The surface this antibody Fv covered on its target, a bacterial transcriptional repressor, ran from a largely charged helical face across neighbouring strands and loops. All structures and effects described here came from computational prediction, not measurement, and real binding may differ.

Target sequence: MAATSAHRVSTGERINADAKPGRLQKALENRRVRLTRQRRAILQVMDSAERHLDAGAILDRAQKIDSRVHRVTVYRTIDLLKRYGLIDELDLLHLRGDQHYYESHGPRDHIHVACLRCGKVREFESSLFEQMKAQIERDCNLKITVTRTEIGGYCESCRK

Starting Fv: VH: EVQLVESGPSLVKPSQTLSLTCSVTGDSITRGNWNWIRKFPGNKLEFMGYIKRFGFTYYKPSLKSRISITRDTSKNQYFLQLNSVTAEDTATYYCARSGIGGSGGGGELHYWGQGTSVTVSS VL: DIQMTQTTSSLSASLGDGITISCRASQDVKDRLNWYQQKPDGTVKLLIYYVVLQASGVPSRFSGSGSGTDYSLTISNLEQEDIATYFCQQDYRRPWTFGGGTKLEIK

Predicted structure:
Amino acid sequence: MAATSAHRVSTGERINADAKPGRLQKALENRRVRLTRQRRAILQVMDSAERHLDAGAILDRAQKIDSRVHRVTVYRTIDLLKRYGLIDELDLLHLRGDQHYYESHGPRDHIHVACLRCGKVREFESSLFEQMKAQIERDCNLKITVTRTEIGGYCESCRK
Amino acid sequence: EVQLVESGPSLVKPSQTLSLTCSVTGDSITRGNWNWIRKFPGNKLEFMGYIKRFGFTYYKPSLKSRISITRDTSKNQYFLQLNSVTAEDTATYYCARSGIGGSGGGGELHYWGQGTSVTVSS
Amino acid sequence: DIQMTQTTSSLSASLGDGITISCRASQDVKDRLNWYQQKPDGTVKLLIYYVVLQASGVPSRFSGSGSGTDYSLTISNLEQEDIATYFCQQDYRRPWTFGGGTKLEIK
């Protein structure tokens, strides 16, 4: 299987207070939602950190942008984004149980690859998955409107 | 405003199947998670299971051999069947919606029906 | 299954008082902790979710706190309509589980 993407989890990303508005912030502004300084910090974290953050990680990173961010603000922002359908809450398969992650809707479906021991999650994209969906639509006479694909295993550091 | 109303028999004989209907107005059952919860005499609450978008179900493991949750999207209703009931299944049964918006990830129960009392007795 | 424990099964308090109801989880539930009110007539409503968020229409005198395995619901300025049984619930891992309830009486 030839991987068409070297998709990587962004781990060394710096949070900049002057960063331009991202997709989530623009989506809320288009809906005329008032954005406090604290909420802007949260949205910057979510827009810049890919699609795999739990609420604790969002809080920690947002506090580096604005130290007055509180967990109530994080949960209210997540709640608002879910109500508008701008993010999904994910329940992952592995040892962390049904730990809840938040992901914005993207233009292409992703395959979530998780380590069942340490809980690290990566996204994997492939044109082969798109081809398989096209085959399913042809062979099963159905229009695919949603997919959810999760693969669990053990990463190199968690194998003994 | 989302509203849920339970309906079904108030008395079921042991070994029979308990069948309940939840009628939903104010939103489509094709979105969110649609749950069955019961409260036993003595005020213990038990999550029984749910049906979520696309018809996927989850059942509490201790009930899995006896429980079925289904839906009829054209009537905006979902159903509980509990087989082989005993007196221990005597409870008030609630239907409830969990999650916010179209997301199926949350288990916080934002909307509840009024509850229907079911007694299992000869 | 994650066991949820409310060690106080009933409380009695006066109008205008404040009370705190405790809930302990058998493991860390990562702030996936919710509170419900069941009135004497059997109706149930969500009060607090994600530990700290008030559900729609819930008075500000209801608040939640805690983290890890230890959580609390605080009700200030008790009113007659607060006579109810209060349940905590975790939604971190399925099956979701409830505490045993704490019955509040005002007199």

Numbering is sequential along each chain. Antibody residues are marked heavy or light, and all others are the target's.

At the start, the light chain covered much of the helix: light D31 paired with R71, light Y49 hydrogen-bonded to D79, and light Y50 and L53 lay against Y75. Light R32 formed a salt bridge with E89, while heavy I100, in CDR-H3, rested on K82 and R83.

When heavy G to E at position 104 was introduced into the starting design, predicted binding was essentially unchanged. The glutamate formed a salt bridge with R148 but also sat near E150, so attraction and repulsion may have cancelled. The starting design remained the running best.

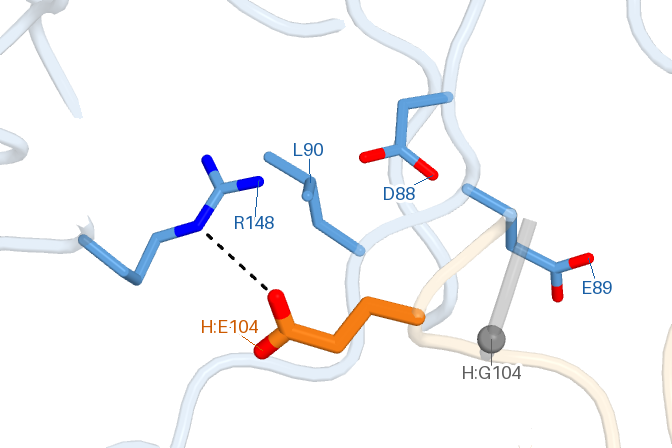
Heavy G to E at position 104, old side chain gray and new orange, with target D88, E89, L90 and R148 in blue. Only one of the repeated predictions is pictured each time, with dashes for its possible hydrogen bonds; a bond that most other predictions lack is treated as absent in the text.

The heavy I to V mutant at position 100 was assessed next, and its modelled binding was stronger, making it the running best. Both side chains leaned on K82 and R83. The smaller valine may have fitted more comfortably, but the contacts did not explain the gain.

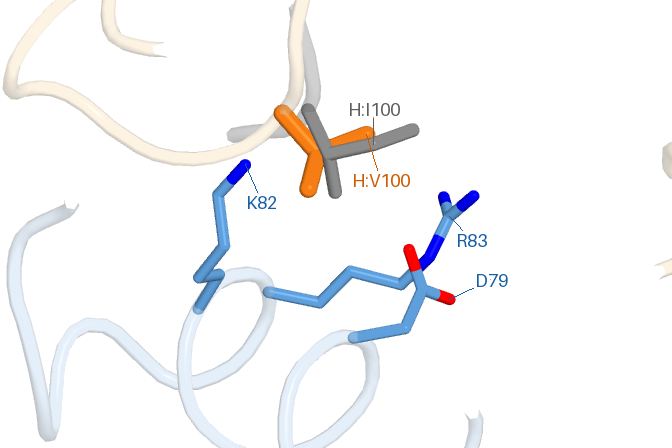
Heavy I to V at position 100, beside target D79, K82 and R83.

Heavy R to Y at position 53, V to S at 100 and H to Y at 110 together gave a large loss in predicted affinity. The Fv could no longer be placed reliably. Of the replaced residues, only heavy V100 had made substantial contact, so losing its nonpolar surface was a plausible, unproven cause.

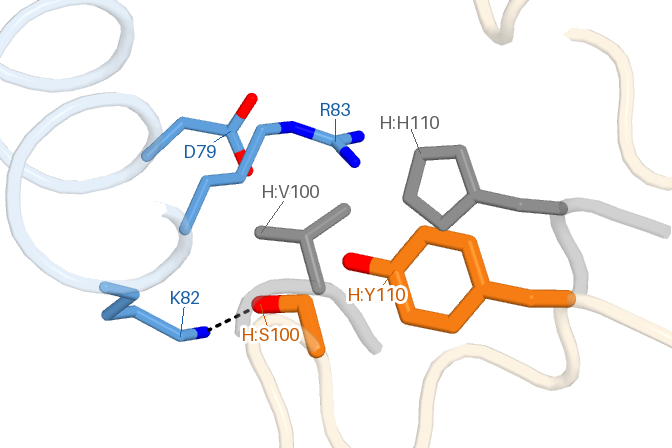
Heavy V to S at position 100 and H to Y at 110, near target D79, K82 and R83.

Binding was computed for heavy V to D at position 100 with light R to H at 93 and R to I at 94, which hurt it badly. No dependable complex emerged. Light R93 had touched G97, and light R94 had made a salt bridge with D98 that isoleucine could not, but their effects were inseparable from the valine's loss.

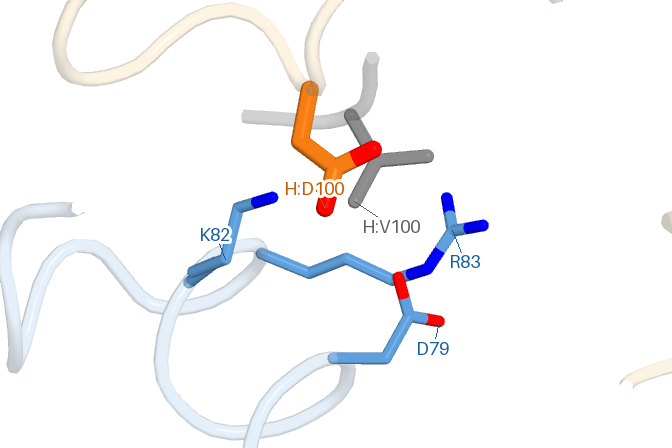
Heavy V to D at position 100, with target D79, K82 and R83.

When heavy E to Y at position 108, light Y to N at 49 and light Y to S at 92 were introduced, predicted binding was greatly weakened. The binding orientation became uncertain. Light Y49 had hydrogen-bonded to D79 and R83, perhaps beyond an asparagine's reach, while light Y92 had covered Q99 and heavy E108 had only grazed K82.

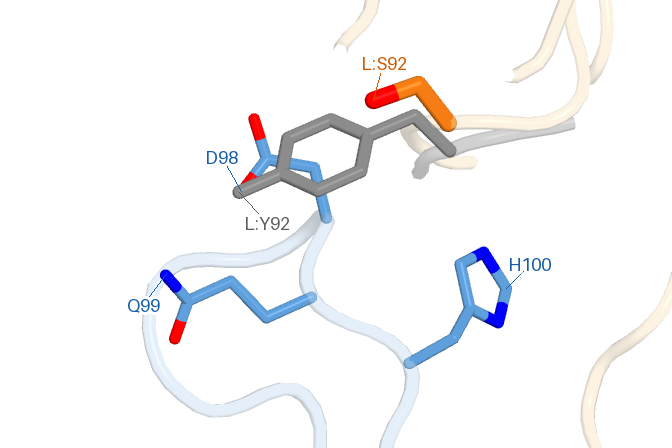
Light Y to S at position 92, beside target D98, Q99 and H100.

The next mutant combined heavy K to N at position 52 with light Y to H at 50, Y to N at 92 and R to F at 94, and its modelled binding was stronger than the running best's. Removing heavy K52 took a positive charge away from R148, probably easing repulsion. Light H50 stayed on Y75 but lost the hydrogen bond to K82, and light N92 left Q99 for D98 and a backbone hydrogen bond to H100. Light F94 gave up the D98 salt bridge and settled against target H94, as did heavy Y50 and Y58. All four mutations were carried forward, with the credit undivided.

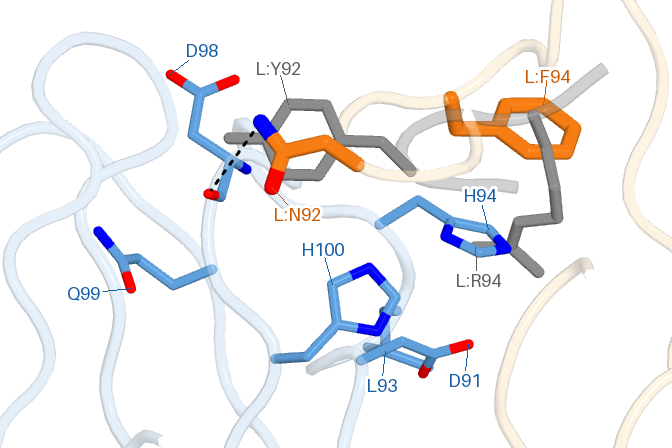
Light R to F at position 94 and Y to N at 92, with target L93, H94, D98 and H100.

Heavy Y to F at position 50, G to N at 102 and G to E at 104 gave a gain in predicted affinity and became part of the running best. Heavy F50, lacking the hydroxyl, exchanged target H94 for the nonpolar L93, while heavy N102 only brushed K82. Heavy E104 paired with R148 and bonded through its backbone to D88, despite their like charges, and heavy R53 gained a salt bridge to D88. The same glutamate had made no clear difference earlier, so the gain presumably involved its companions or the changed background.

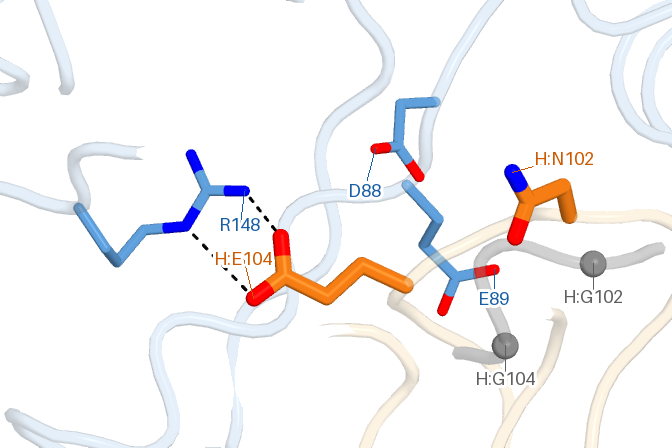
Heavy G to E at position 104 and G to N at 102, near target D88, E89 and R148.

Binding was modelled for light H to I at position 50, which weakened it. Isoleucine still touched Y75, though a flat ring may suit that tyrosine better than a branched chain. Elsewhere the light chain gained contacts, but heavy Y58 let go of target H94 and heavy S103 lost its hydrogen bond to D88.

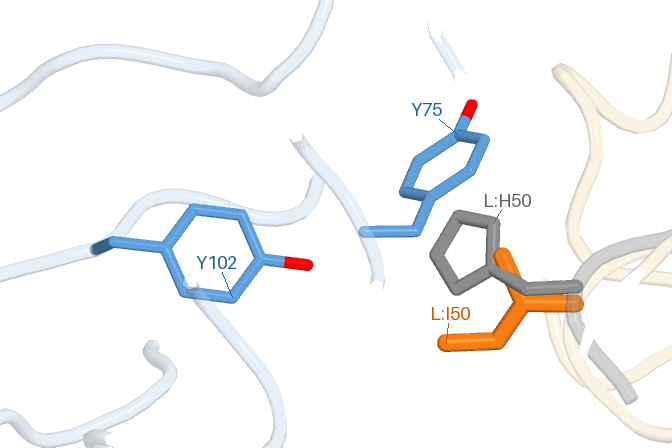
Light H to I at position 50, with target Y75 and Y102.

When heavy G to A at positions 101 and 105 and light R to I at 32 entered the running best, expected binding fell sharply. There was no trustworthy structure to inspect. Isoleucine could not keep light R32's salt bridge to E89, and alanine may have disturbed heavy G105's backbone pairing with that same residue.

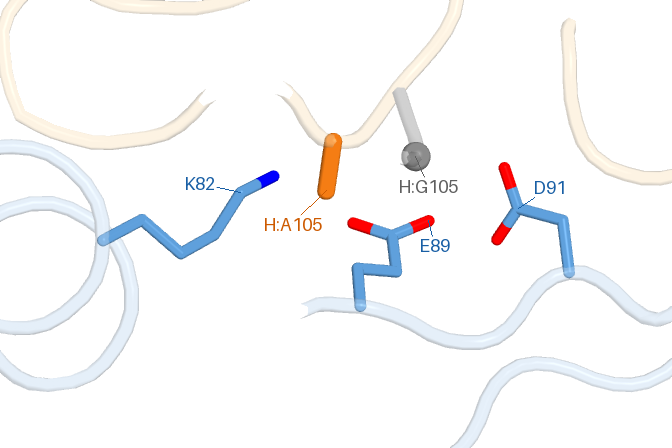
Heavy G to A at position 105, overlaid on the earlier design's pose, with target K82, E89 and D91.

For the mutant with heavy V to I at position 100, E to D at 104 and G to S at 106, modelled binding was weaker than the running best's. Aspartate still reached R148, but serine lost the backbone hydrogen bonds heavy G106 had made to E89 and D91. Target D88 also traded heavy R53 and S103 for heavy N102. Restoring isoleucine, previously less favored than valine, may have added to the cost.

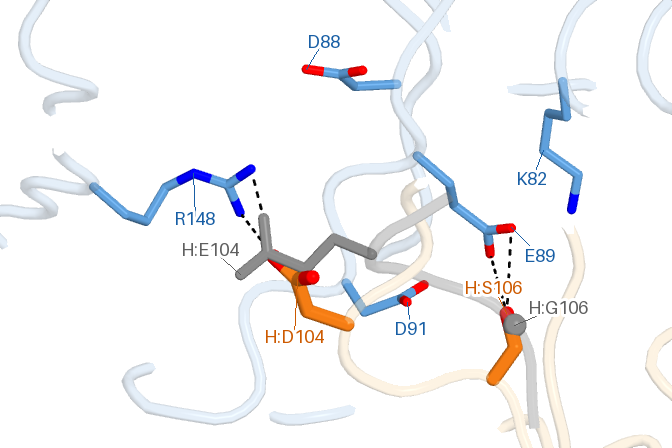
Heavy E to D at position 104 and G to S at 106, beside target D88, E89, D91 and R148.

Heavy F to W at position 54, with light K to S at 30 and D to S at 31, brought a steep drop in predicted affinity. The Fv's position was unresolved. Light D31 had engaged both R71 and Y75, and serine lacked its charge, although a bulkier ring where heavy F54 had met V146 could also have mattered.

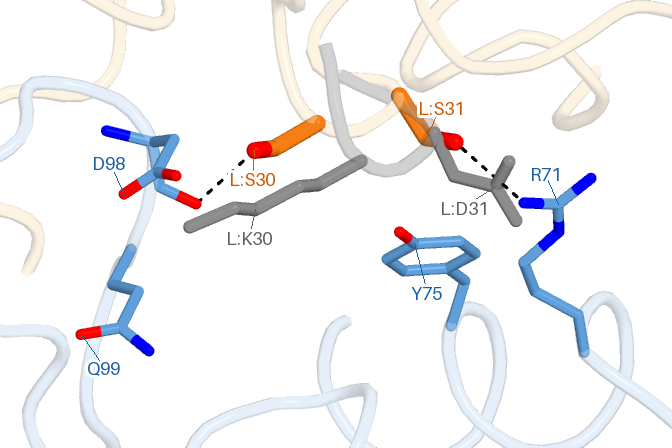
Light D to S at position 31 and K to S at 30, with target R71, Y75, D98 and Q99.

Binding was computed for heavy G to F at position 106, which alone hurt it severely. No convincing arrangement of the complex remained. Glycine had brought its backbone up to E89 and D91, an approach that probably left no room for a ring.

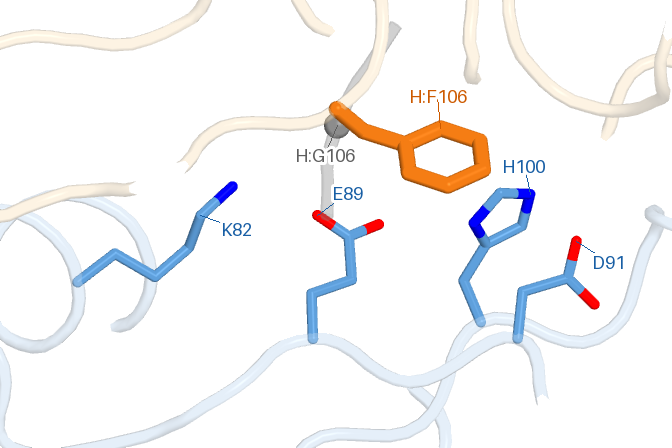
Heavy G to F at position 106, near target K82, E89, D91 and H100.

When heavy G to T at position 101, heavy S to N at 103 and light L to G at 53 were introduced, predicted binding was much weaker. The new contacts were uncertain. Glycine removed the side chain that had lain across Y75 and R76, while the heavy mutations added bulk near K82 and replaced the serine bonded to D88. Any of these could have contributed.

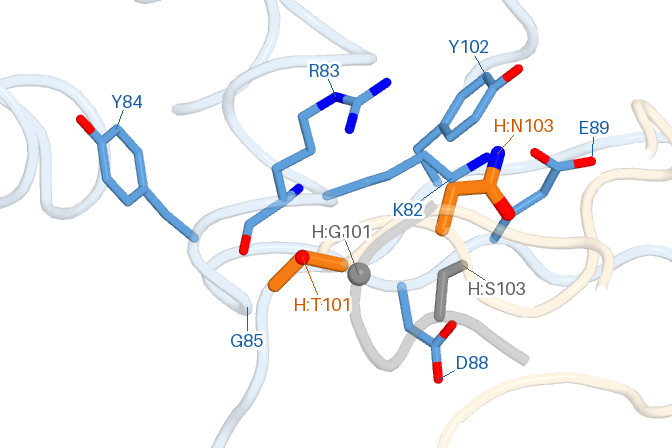
Heavy S to N at position 103 and G to T at 101, overlaid on the earlier design's pose, with target K82, R83 and D88.

The mutant carrying heavy G to E at position 106, light R to S at 32 and light L to V at 53 was assessed, and its expected binding was far below the running best's. It found no well-defined placement. Adding an acid near E89 and D91 while removing E89's arginine partner probably created repulsion, and valine offered less reach toward Y75 and R76.

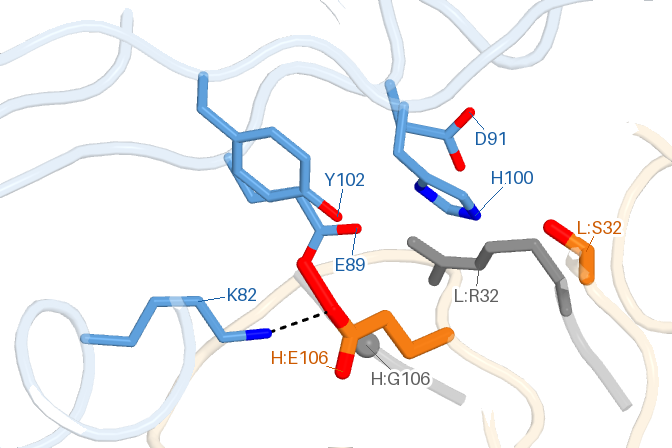
Heavy G to E at position 106 and light R to S at 32, beside target E89, D91 and H100.

Heavy S to N at position 103 and E to Y at 104, with light L to F at 53, gave a large loss in computed affinity. The structure was too uncertain to interpret. Tyrosine could not preserve the salt bridge to R148, and the other enlarged side chains may have crowded D88 or the helix.

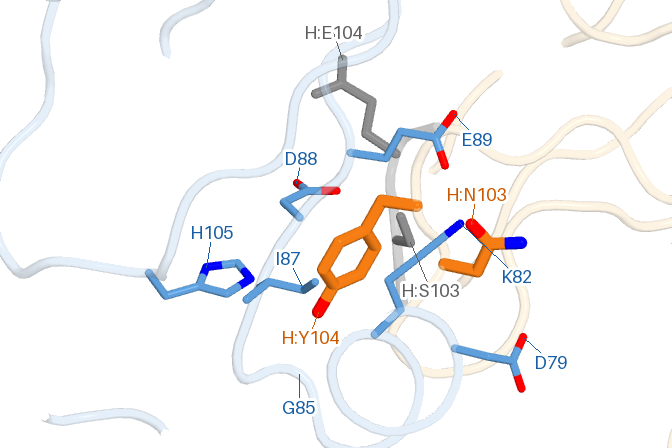
Heavy E to Y at position 104 and S to N at 103, overlaid on the earlier design's pose, with target K82, D88 and E89.

Binding was modelled for heavy G to E at position 101, which reduced it greatly. Although K82 and R83 were close, the glutamate formed no salt bridge and merely skimmed R83. Hydrogen bonds from heavy G106 to E89 and light N92 to H100 disappeared, suggesting that this glycine mattered through the shape of its loop.

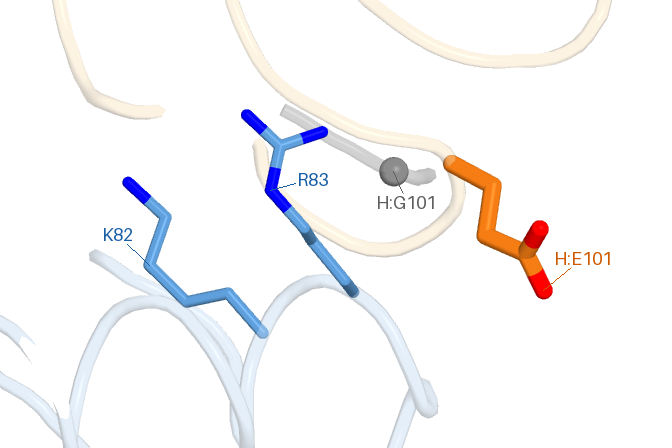
Heavy G to E at position 101, near target K82 and R83.

When heavy G to Y at position 105 was introduced, predicted binding was greatly weakened. The tyrosine lay against target D91 and H94 and hydrogen-bonded to the latter, but the backbone pairing with E89 was gone. Heavy F50 and Y58 also left L93, and heavy R53 parted from D88. New contacts here and elsewhere apparently could not compensate.

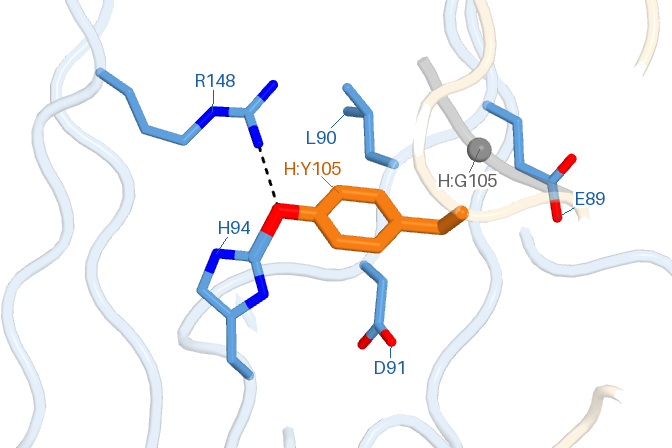
Heavy G to Y at position 105, with target E89, D91, H94 and R148.

The best design overall was the seventh mutant, predicted to bind far better than the start and modelled with a confident interface. It carried heavy F50, N52, V100, N102 and E104, together with light H50, N92 and F94.

Final Fv: VH: EVQLVESGPSLVKPSQTLSLTCSVTGDSITRGNWNWIRKFPGNKLEFMGFINRFGFTYYKPSLKSRISITRDTSKNQYFLQLNSVTAEDTATYYCARSGVGNSEGGGELHYWGQGTSVTVSS VL: DIQMTQTTSSLSASLGDGITISCRASQDVKDRLNWYQQKPDGTVKLLIYHVVLQASGVPSRFSGSGSGTDYSLTISNLEQEDIATYFCQQDNRFPWTFGGGTKLEIK

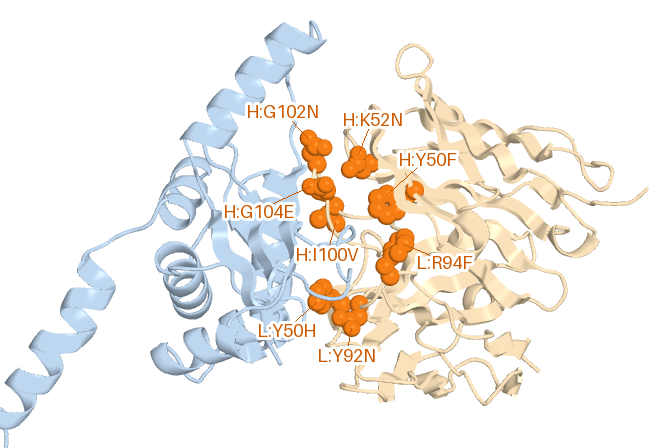
The whole final complex, target pale blue and Fv pale orange, with side chains that differ from the start as orange spheres.

Against this target, the predictions favored a CDR-H3 whose backbone could lie along D88, E89 and D91. The clearest evidence was for glycine at heavy 101, 105 and 106, where a single larger replacement was very costly in each case. On the helix, single mutations favored valine over isoleucine at heavy 100, against K82 and R83, and histidine's ring over isoleucine at light 50, against Y75.

The remaining preferences rested on contacts and grouped mutations, and were less certain. Charges were best matched, with acids at light 31 and heavy 104 facing R71 and R148, and arginines at light 32 and heavy 53 facing E89 and D88. Light Y49 supplied hydrogen bonds to the helix and light L53 a nonpolar surface, while light N92 bonded to H100. Aromatic rings at heavy 50, heavy 58 and light 94 gathered around target L93, and heavy F54 covered V146. The predictions argued against stripping those salt bridges, perhaps against a positive charge at heavy 52, and most firmly against trading the CDR-H3 backbone fit for bulky side chains.